# Fitting an antibody to a strand-rich site on a sporulation protein

A site built mostly from strands poses a mixed chemical problem. Oily side chains favor burial, while the charged groups and backbone amides beside them need polar partners if they give up water. Here an antibody Fv faces such a site on a sporulation protein from Erysipelotrichaceae, possibly just one domain of it.

Target: MLSIENNKIMMEHYTELVSVTSSFVSVRFKDYKLHVSGKDLKILALEATEIYMAGKLESIEFVYEK

Starting antibody: VH: QVQLVQSGAEVKKPGSSVKVSCKASGGTFRRYIISWVRQAPGQGLEWMGWILPVFDYTNYAQKFQGRVIITADESSNTAYMELNSLKSEDTAVYYCAKILTVPSWGEGFYLHYALDIWGQGTMVTVSS VL: DIVLTQTPLSLPVSLGDQASISCRSSQSLLYSGISNSLHWYLQKPGQSPKLLIYKASDRFSGVPDRFSGSGSGTDFTLKISRVEAEDLGVYFCSQNDEDYKITFGAGTKLELK

Modelled complex:
Amino acid sequence: MLSIENNKIMMEHYTELVSVTSSFVSVRFKDYKLHVSGKDLKILALEATEIYMAGKLESIEFVYEK
Amino acid sequence: QVQLVQSGAEVKKPGSSVKVSCKASGGTFRRYIISWVRQAPGQGLEWMGWILPVFDYTNYAQKFQGRVIITADESSNTAYMELNSLKSEDTAVYYCAKILTVPSWGEGFYLHYALDIWGQGTMVTVSS
Amino acid sequence: DIVLTQTPLSLPVSLGDQASISCRSSQSLLYSGISNSLHWYLQKPGQSPKLLIYKASDRFSGVPDRFSGSGSGTDFTLKISRVEAEDLGVYFCSQNDEDYKITFGAGTKLELK
């Protein structure tokens, strides 16, 4: 599950946080990766089943193949 | 049950540095946000900064930017706070504390950062 | 930085009294239109602070119901309905802002008359 509002993203049911930089975040889910691109990207909370992040979001890409 | 245990008291000279450790037991250290807060004798609490260990993700109070370095070692479940160029006004008890993150939902979310678990504190005395 | 102003700085009481402690913020702490990012701690003599109230009014686990928090926006109050000896110490409010920086109030010392 993905919730996006006001330059904030909550991601639920992730399996792995693949990479985090101030401009790029990659998160693995069961069937895809989510690639978030932007500026000043920050992880605000990292829970067992949920990731909360914020920043100036520029693009979000669903990647279904490796 | 999460517990935070800090290194022992230190006596330092002006101009030197101090590095205080905060070892976590219980829970999943790489997901914790560990905050550092100091308290000068007879004074209030002063936030210094926090770290999310998973990627060395830090946030510092403006007052301490450039003098404080907060780090973490996931292999030992330990966070560190290093304060450089010590002055007598840096004499204080230094606490580490875990942030409890609490979401609120309305028009999007907002996270509340409360400090739910505190270390026992480390007295650092700076005197000539 | 957001400034938190606590009043009074010292509050003398007798056991069994009601006590009321104020925290005023230099700007609104009401985020997302629904909740306030204002938290309360008690530091007993010789101890680390302990969380009492978060989000202005939510009691932390194990905190007695004689403690209650209220307020919204810039003005917040912590009330103790019947002060007990174990309630003596210094009370701090804190906040986190939109950049997730934290500040504290100067503290209110709850002490016996």

Nothing is measured in a lab: all structures and outcomes come from a model's predictions. HC and LC mark the antibody's heavy and light chains, and residues without a prefix belong to the target. Numbering runs sequentially along each chain. Each round is compared with the parent, the best design so far, and only improvements carry forward.

## 1. What do HC L52->A and LC Y100->T do?

Computed binding goes down sharply. In the parent, HC L52 in CDR-H2 rests against I43, and LC Y100 in CDR-L3 against L44. Shrinking both plausibly uncovers these oily residues, but the variant has no reliable placement to inspect.

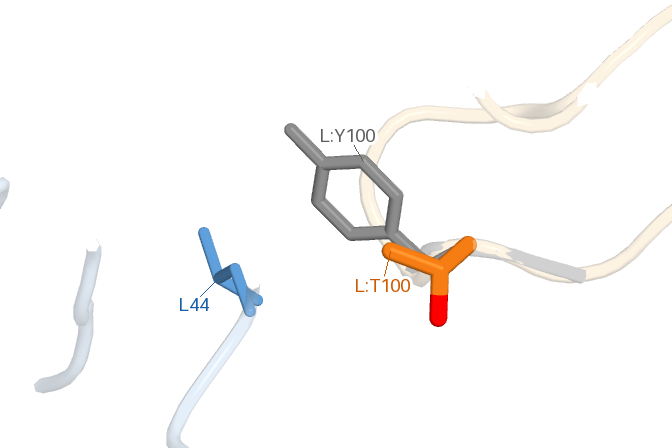
LC Y100->T near L44, overlaid on the parent's pose, with the old side chain gray, the new one orange and the target blue. Each close-up shows one of several predicted models, with close polar atoms joined by dashes; the text goes by what most predictions agree on, which may be fewer bonds.

## 2. How do HC R31->F and HC W105->F fare?

The pair makes a much poorer predicted binder, with an uncertain pose. HC R31 in CDR-H1 lies along L46, E47 and A48, while HC W105 in CDR-H3 covers M10 and Y52. Losing positive charge near E47 may hurt, though either substitution could be responsible.

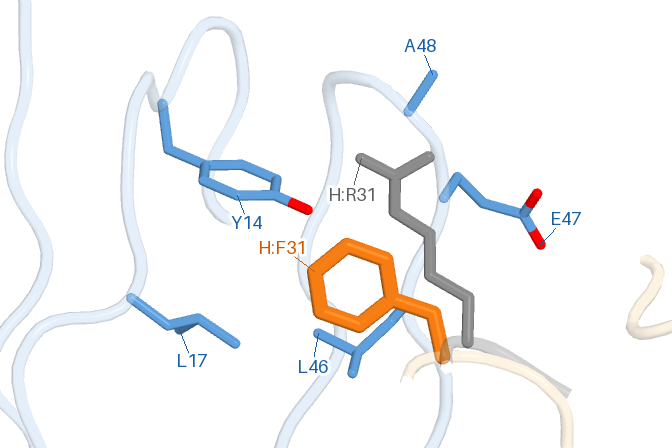
HC R31->F with Y14, L17, L46, E47 and A48.

## 3. What follows from HC Y57->Q and HC F109->W?

The predicted effect is positive, and this becomes the parent. HC Q57 keeps tyrosine's contact with K42 and also reaches I43, hydrogen bonding to its backbone. HC W109 retains phenylalanine's backbone bond to K8 and its contacts with K8, I9, M10, L44 and Y52. Either the new bond or the broader ring could supply the gain.

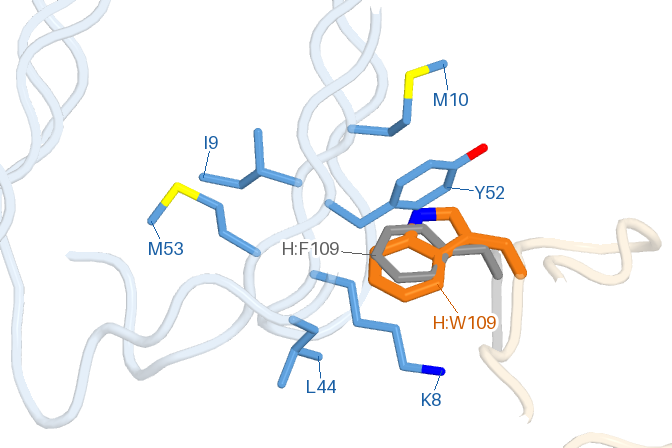
HC F109->W with K8, I9, M10, L44, Y52 and M53.

## 4. Does HC L111->I make a difference?

Computed binding falls steeply. The leucine, in CDR-H3, nestles against L44, A45 and Y52, whereas the isoleucine variant cannot be placed with confidence. The two are isomers, which suggests that shape matters here beyond oiliness.

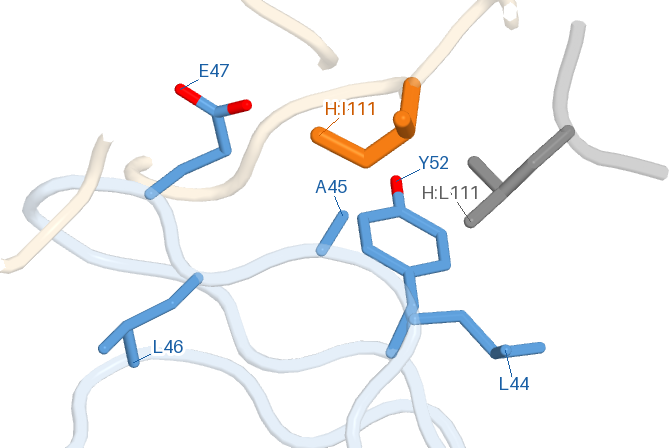
HC L111->I overlaid on the parent's pose, with L44, A45, L46, E47 and Y52.

## 5. What about HC T101->N with HC W109->F?

This is a poorer predicted binder. HC N101 still touches A45 but lacks threonine's hydrogen bond to E47. HC F109 keeps all of tryptophan's partners. The missing bond is the visible suspect, although the smaller ring may contribute.

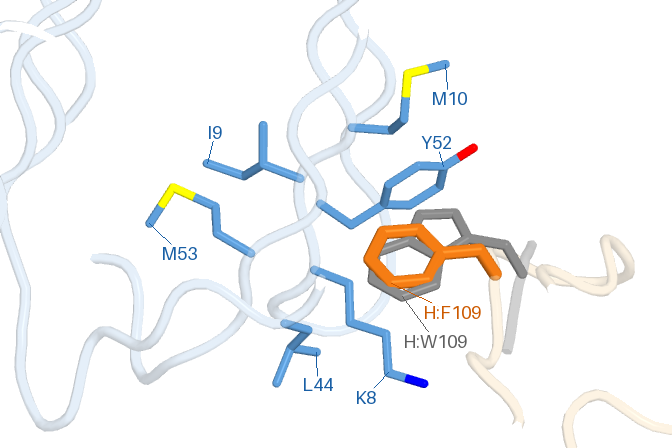
HC W109->F with K8, I9, M10, L44, Y52 and M53.

## 6. Where does HC R31->P lead?

The predicted effect is negative. Arginine stretches across L46, E47 and A48, but proline only grazes L46. Reach and charge probably both count beside this acidic loop residue.

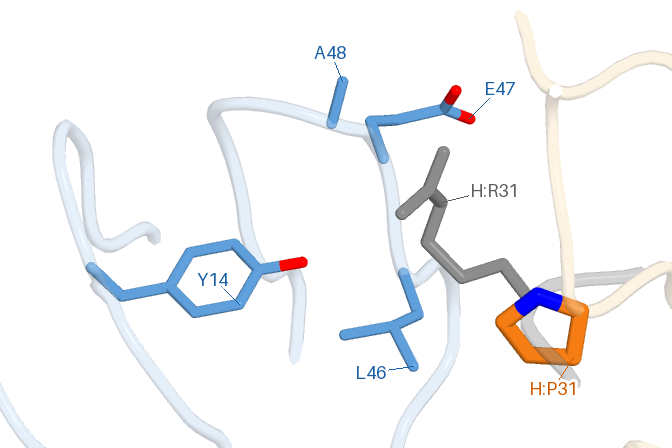
HC R31->P with Y14, L46, E47 and A48.

## 7. What comes of HC P103->V and HC W109->G?

Computed binding drops a long way. HC V103 meets Y52 just as proline does. HC G109 preserves the backbone bond to K8 but gives up the ring's packing against K8, I9, M10, L44 and Y52. That emptied patch is the likelier cause, though proline's rigidity disappears too.

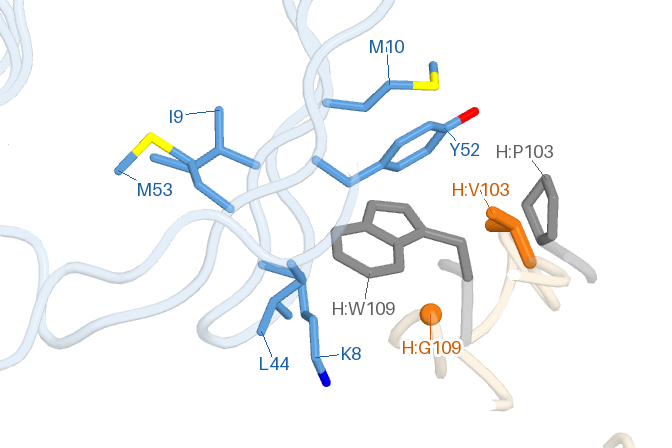
HC W109->G and HC P103->V with K8, I9, M10, L44, Y52 and M53.

## 8. How does LC Y100->V play out?

The predicted effect is strongly negative. Tyrosine leans on L44, while valine finds no lasting partner. The antibody shifts, and HC L111 loses A45. The long aromatic side chain seems to help position the whole interface.

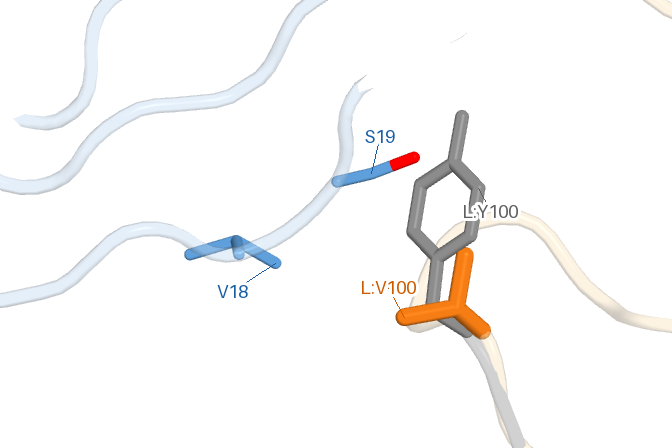
LC Y100->V near V18 and S19, with the parent overlaid on the new pose.

## 9. What happens with HC I33->V and HC Q57->Y?

The result is a far poorer predicted binder. HC position 33, in CDR-H1, only brushes L44 with either residue. HC Y57 keeps K42 but loses both the contact and the backbone bond with I43. This points toward glutamine's value, without excluding a structural role for HC I33.

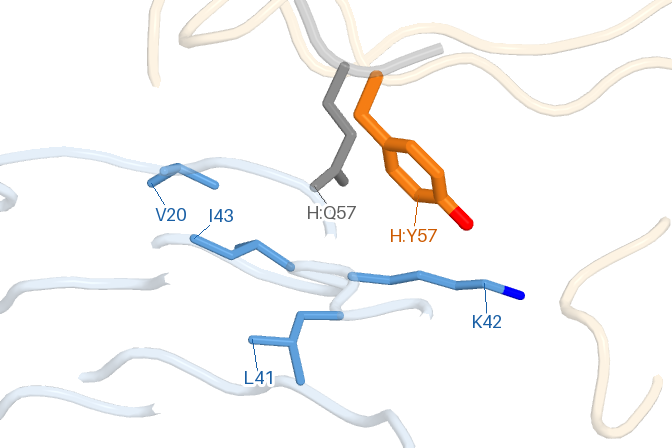
HC Q57->Y with V20, L41, K42 and I43.

## 10. How about HC Q57->T and HC Y113->T?

Computed binding goes down heavily, and no dependable pose emerges. In the parent, HC Q57 bonds to the backbone of I43, and HC Y113 in CDR-H3 to that of L44. Threonine can hydrogen bond too, but may be too short in either place.

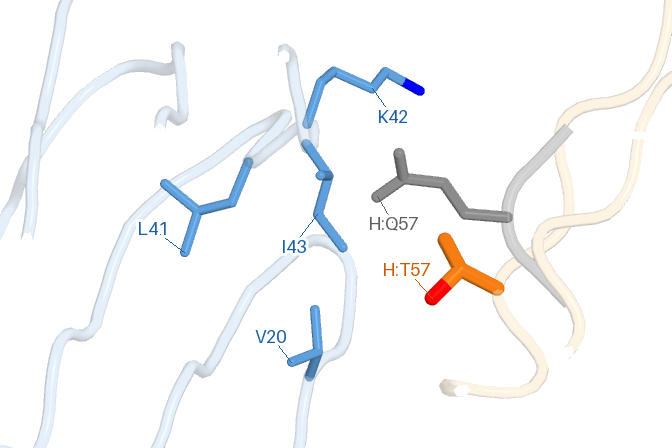
HC Q57->T with V20, L41, K42 and I43.

## 11. What do HC G108->S and HC L111->Q bring?

The predicted effect is large and negative, leaving the pose unresolved. HC G108 normally makes a backbone bond to E5, and serine could restrict the loop's shape. Glutamine puts a polar group where leucine meets L44, A45 and Y52. Either could be costly.

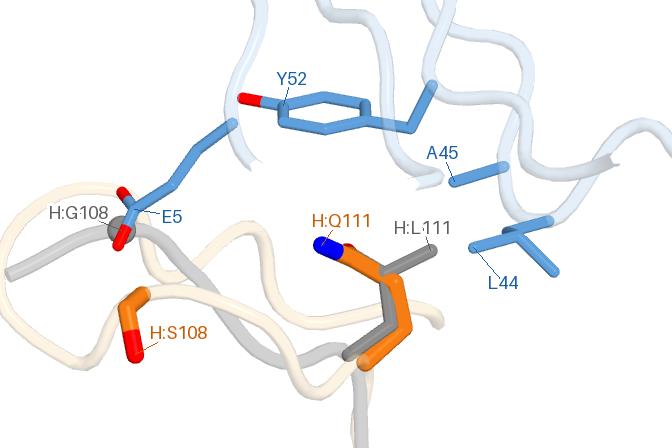
HC L111->Q and HC G108->S with E5, L44, A45 and Y52.

## 12. Where do HC W109->I and HC Y110->E take the design?

They make it a much poorer predicted binder, with no trustworthy placement. HC Y110 only skims K8, whereas HC W109 spans the patch from K8 to Y52. Losing that broad ring is a plausible cause, but the added charge is not tested separately.

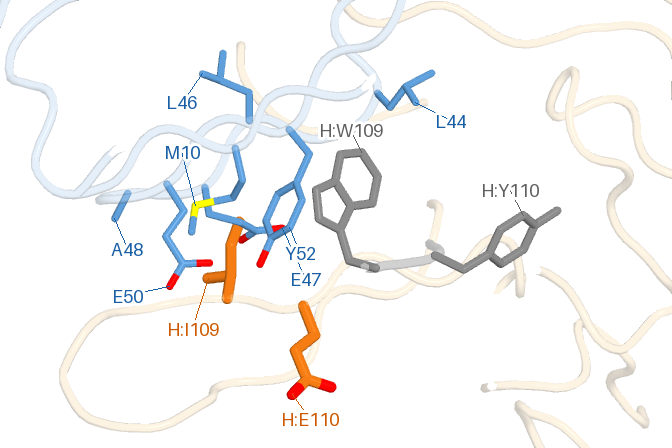
HC W109->I and HC Y110->E overlaid on the parent's pose, with M10, L44, L46, E47, A48, E50 and Y52.

## 13. What does HC F55->Q change?

Computed binding goes up, giving a new parent. In CDR-H2, phenylalanine lies against L17, S19 and V20. Glutamine keeps V20 and hydrogen bonds to the backbones of L41 and I43, while HC Q57 stops packing against I43. Satisfying exposed backbone apparently outweighs the lost nonpolar contact.

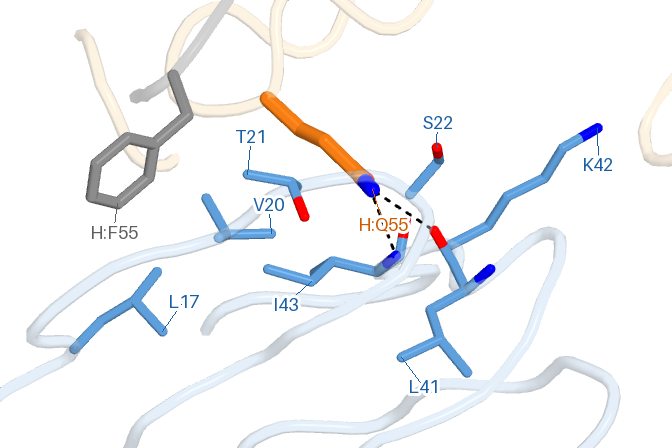
HC F55->Q with L17, V20, T21, S22, L41, K42 and I43.

## 14. What results from HC W105->V and HC L111->V?

The variant is a better predicted binder and takes over as parent. Both valines keep Y52, and HC V111 keeps A45, but HC V105 gives up M10 and HC V111 gives up L44.

Elsewhere, HC R31 gains hydrogen bonds to Y14 and the E47 backbone, and HC Q55 gains one to the T21 backbone. HC V54 loses L46, and HC G108 its bond to E5. The smaller pair may let the loops settle differently, though neither valine can be credited alone. Valine branches like isoleucine, so branching by itself cannot explain round 4.

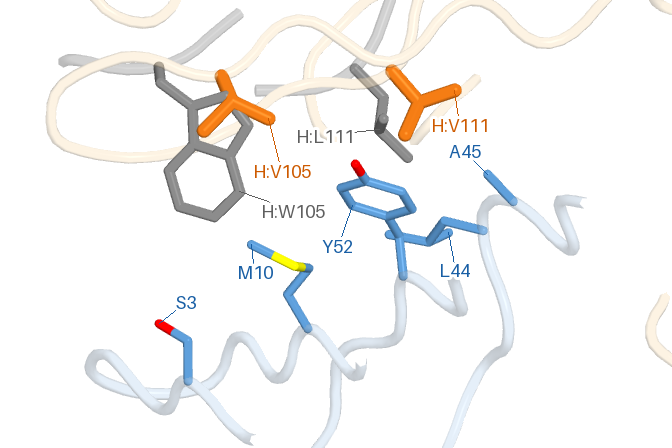
HC L111->V and HC W105->V with S3, M10, L44, A45 and Y52.

## 15. How do HC L52->N and HC W109->F turn out?

Computed binding falls markedly, and the model cannot settle on a pose. Asparagine replaces an oily partner for I43, and phenylalanine shrinks a ring that now touches K8, M10, L44, Y52 and M53. Earlier designs dock with HC F109, so suspicion leans toward HC N52, although the background has changed.

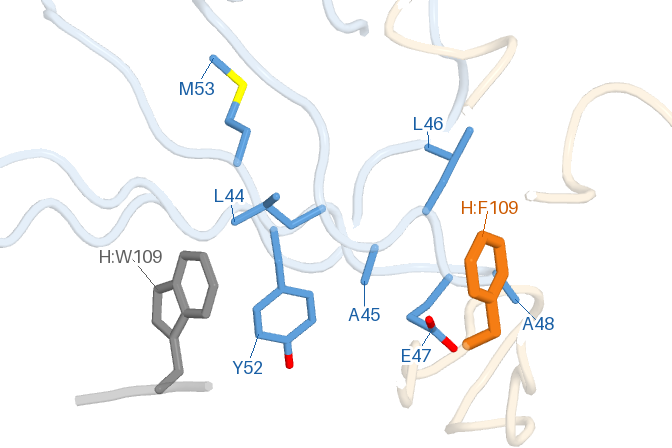
HC W109->F overlaid on the parent's pose, with L44, A45, L46, E47, A48, Y52 and M53.

## 16. What is the effect of HC W109->L and HC V111->F?

The predicted effect is strongly negative. HC L109 keeps the K8 backbone bond but packs only against Y52, while HC F111 adds L44 to valine's contacts. HC R31 gains A48 but loses its bonds to Y14 and E47, and HC P103 loses E47. Aromatic bulk at HC 111 apparently cannot stand in for the ring at HC 109.

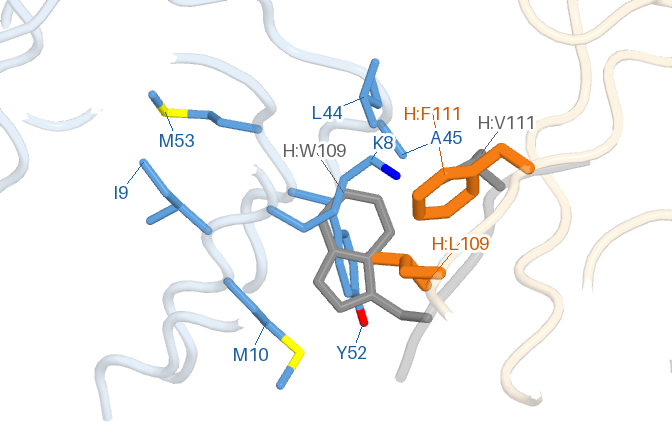
HC W109->L and HC V111->F with K8, I9, M10, L44, A45, Y52 and M53.

## 17. What happens under HC Q55->F and HC V105->Y?

This is a far poorer predicted binder. The pose moves, and neither ring holds a stable target contact. Gone are HC Q55's backbone bonds to T21, L41 and I43, HC V105's contact with Y52, HC R31's bonds to Y14 and E47, and HC P103's contact with E47. The starting design docks with rings at both positions, so the damage probably depends on context.

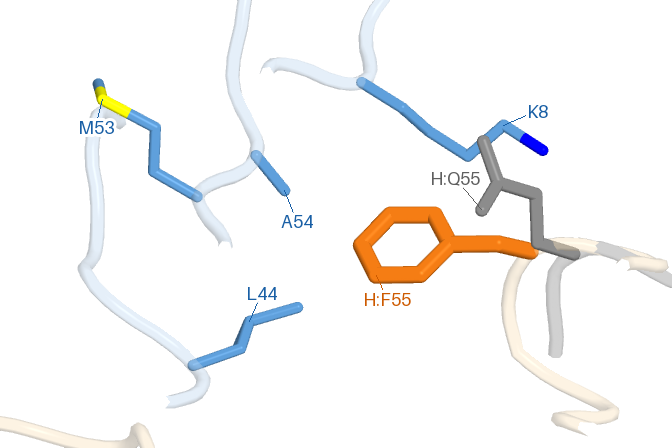
HC Q55->F with K8, L44, M53 and A54, the parent overlaid on the new pose.

## 18. Does HC E107->D matter?

Computed binding is essentially unchanged, and the parent stays. Either acid in this CDR-H3 position only brushes E5, so shortening it likely disturbs little.

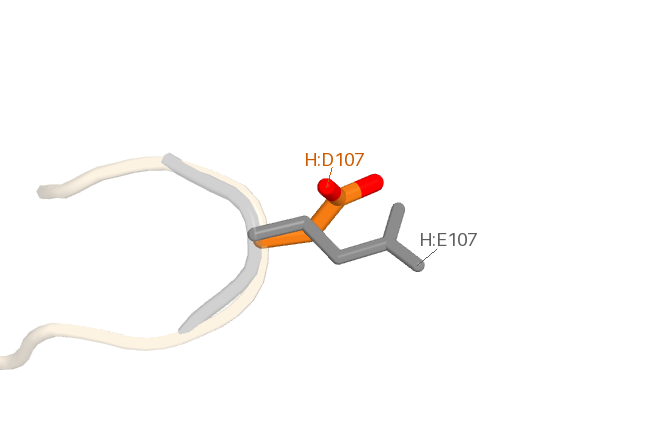
HC E107->D, with no target residue near enough to draw.

## What this target wants from a binder

The best design comes from round 14 and carries HC F55->Q, HC Y57->Q, HC W105->V, HC F109->W and HC L111->V. It is a far better predicted binder than the start, with a confidently modelled interface.

Final antibody: VH: QVQLVQSGAEVKKPGSSVKVSCKASGGTFRRYIISWVRQAPGQGLEWMGWILPVQDQTNYAQKFQGRVIITADESSNTAYMELNSLKSEDTAVYYCAKILTVPSVGEGWYVHYALDIWGQGTMVTVSS VL: DIVLTQTPLSLPVSLGDQASISCRSSQSLLYSGISNSLHWYLQKPGQSPKLLIYKASDRFSGVPDRFSGSGSGTDFTLKISRVEAEDLGVYFCSQNDEDYKITFGAGTKLELK

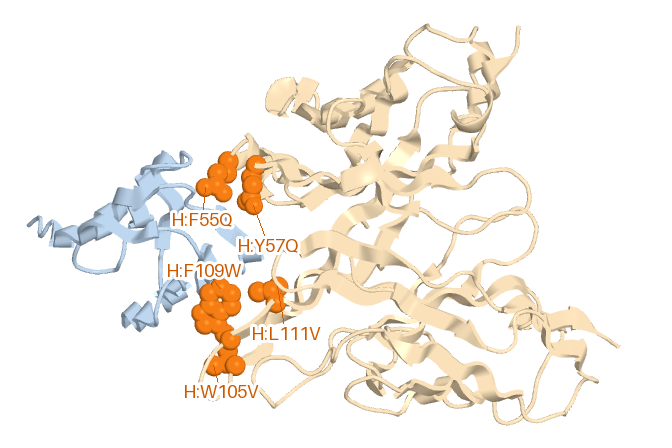
The final complex, with the target pale blue, the binder pale orange and side chains that differ from the start as orange spheres.

The predictions favor long polar side chains facing the target's backbone: HC Q55 for T21, L41 and I43, HC Q57 for I43, and HC Y113 for L44. Around E47, they favor the hydrogen bond donors HC R31 and HC T101.

For the oily surface, they favor a broad aromatic at HC 109, with LC Y100 against L44, HC L52 against I43, and the compact pair HC V105 and HC V111 beside Y52. The evidence is most direct for HC R31, HC Q55 and LC Y100, where single substitutions isolate the effect.

The predictions argue against nonaromatic residues at HC 109, shortening HC R31 or LC Y100, and restoring rings at HC 55 or HC 57. HC 111 calls for care, since even swapping leucine for its isomer sharply lowers computed binding.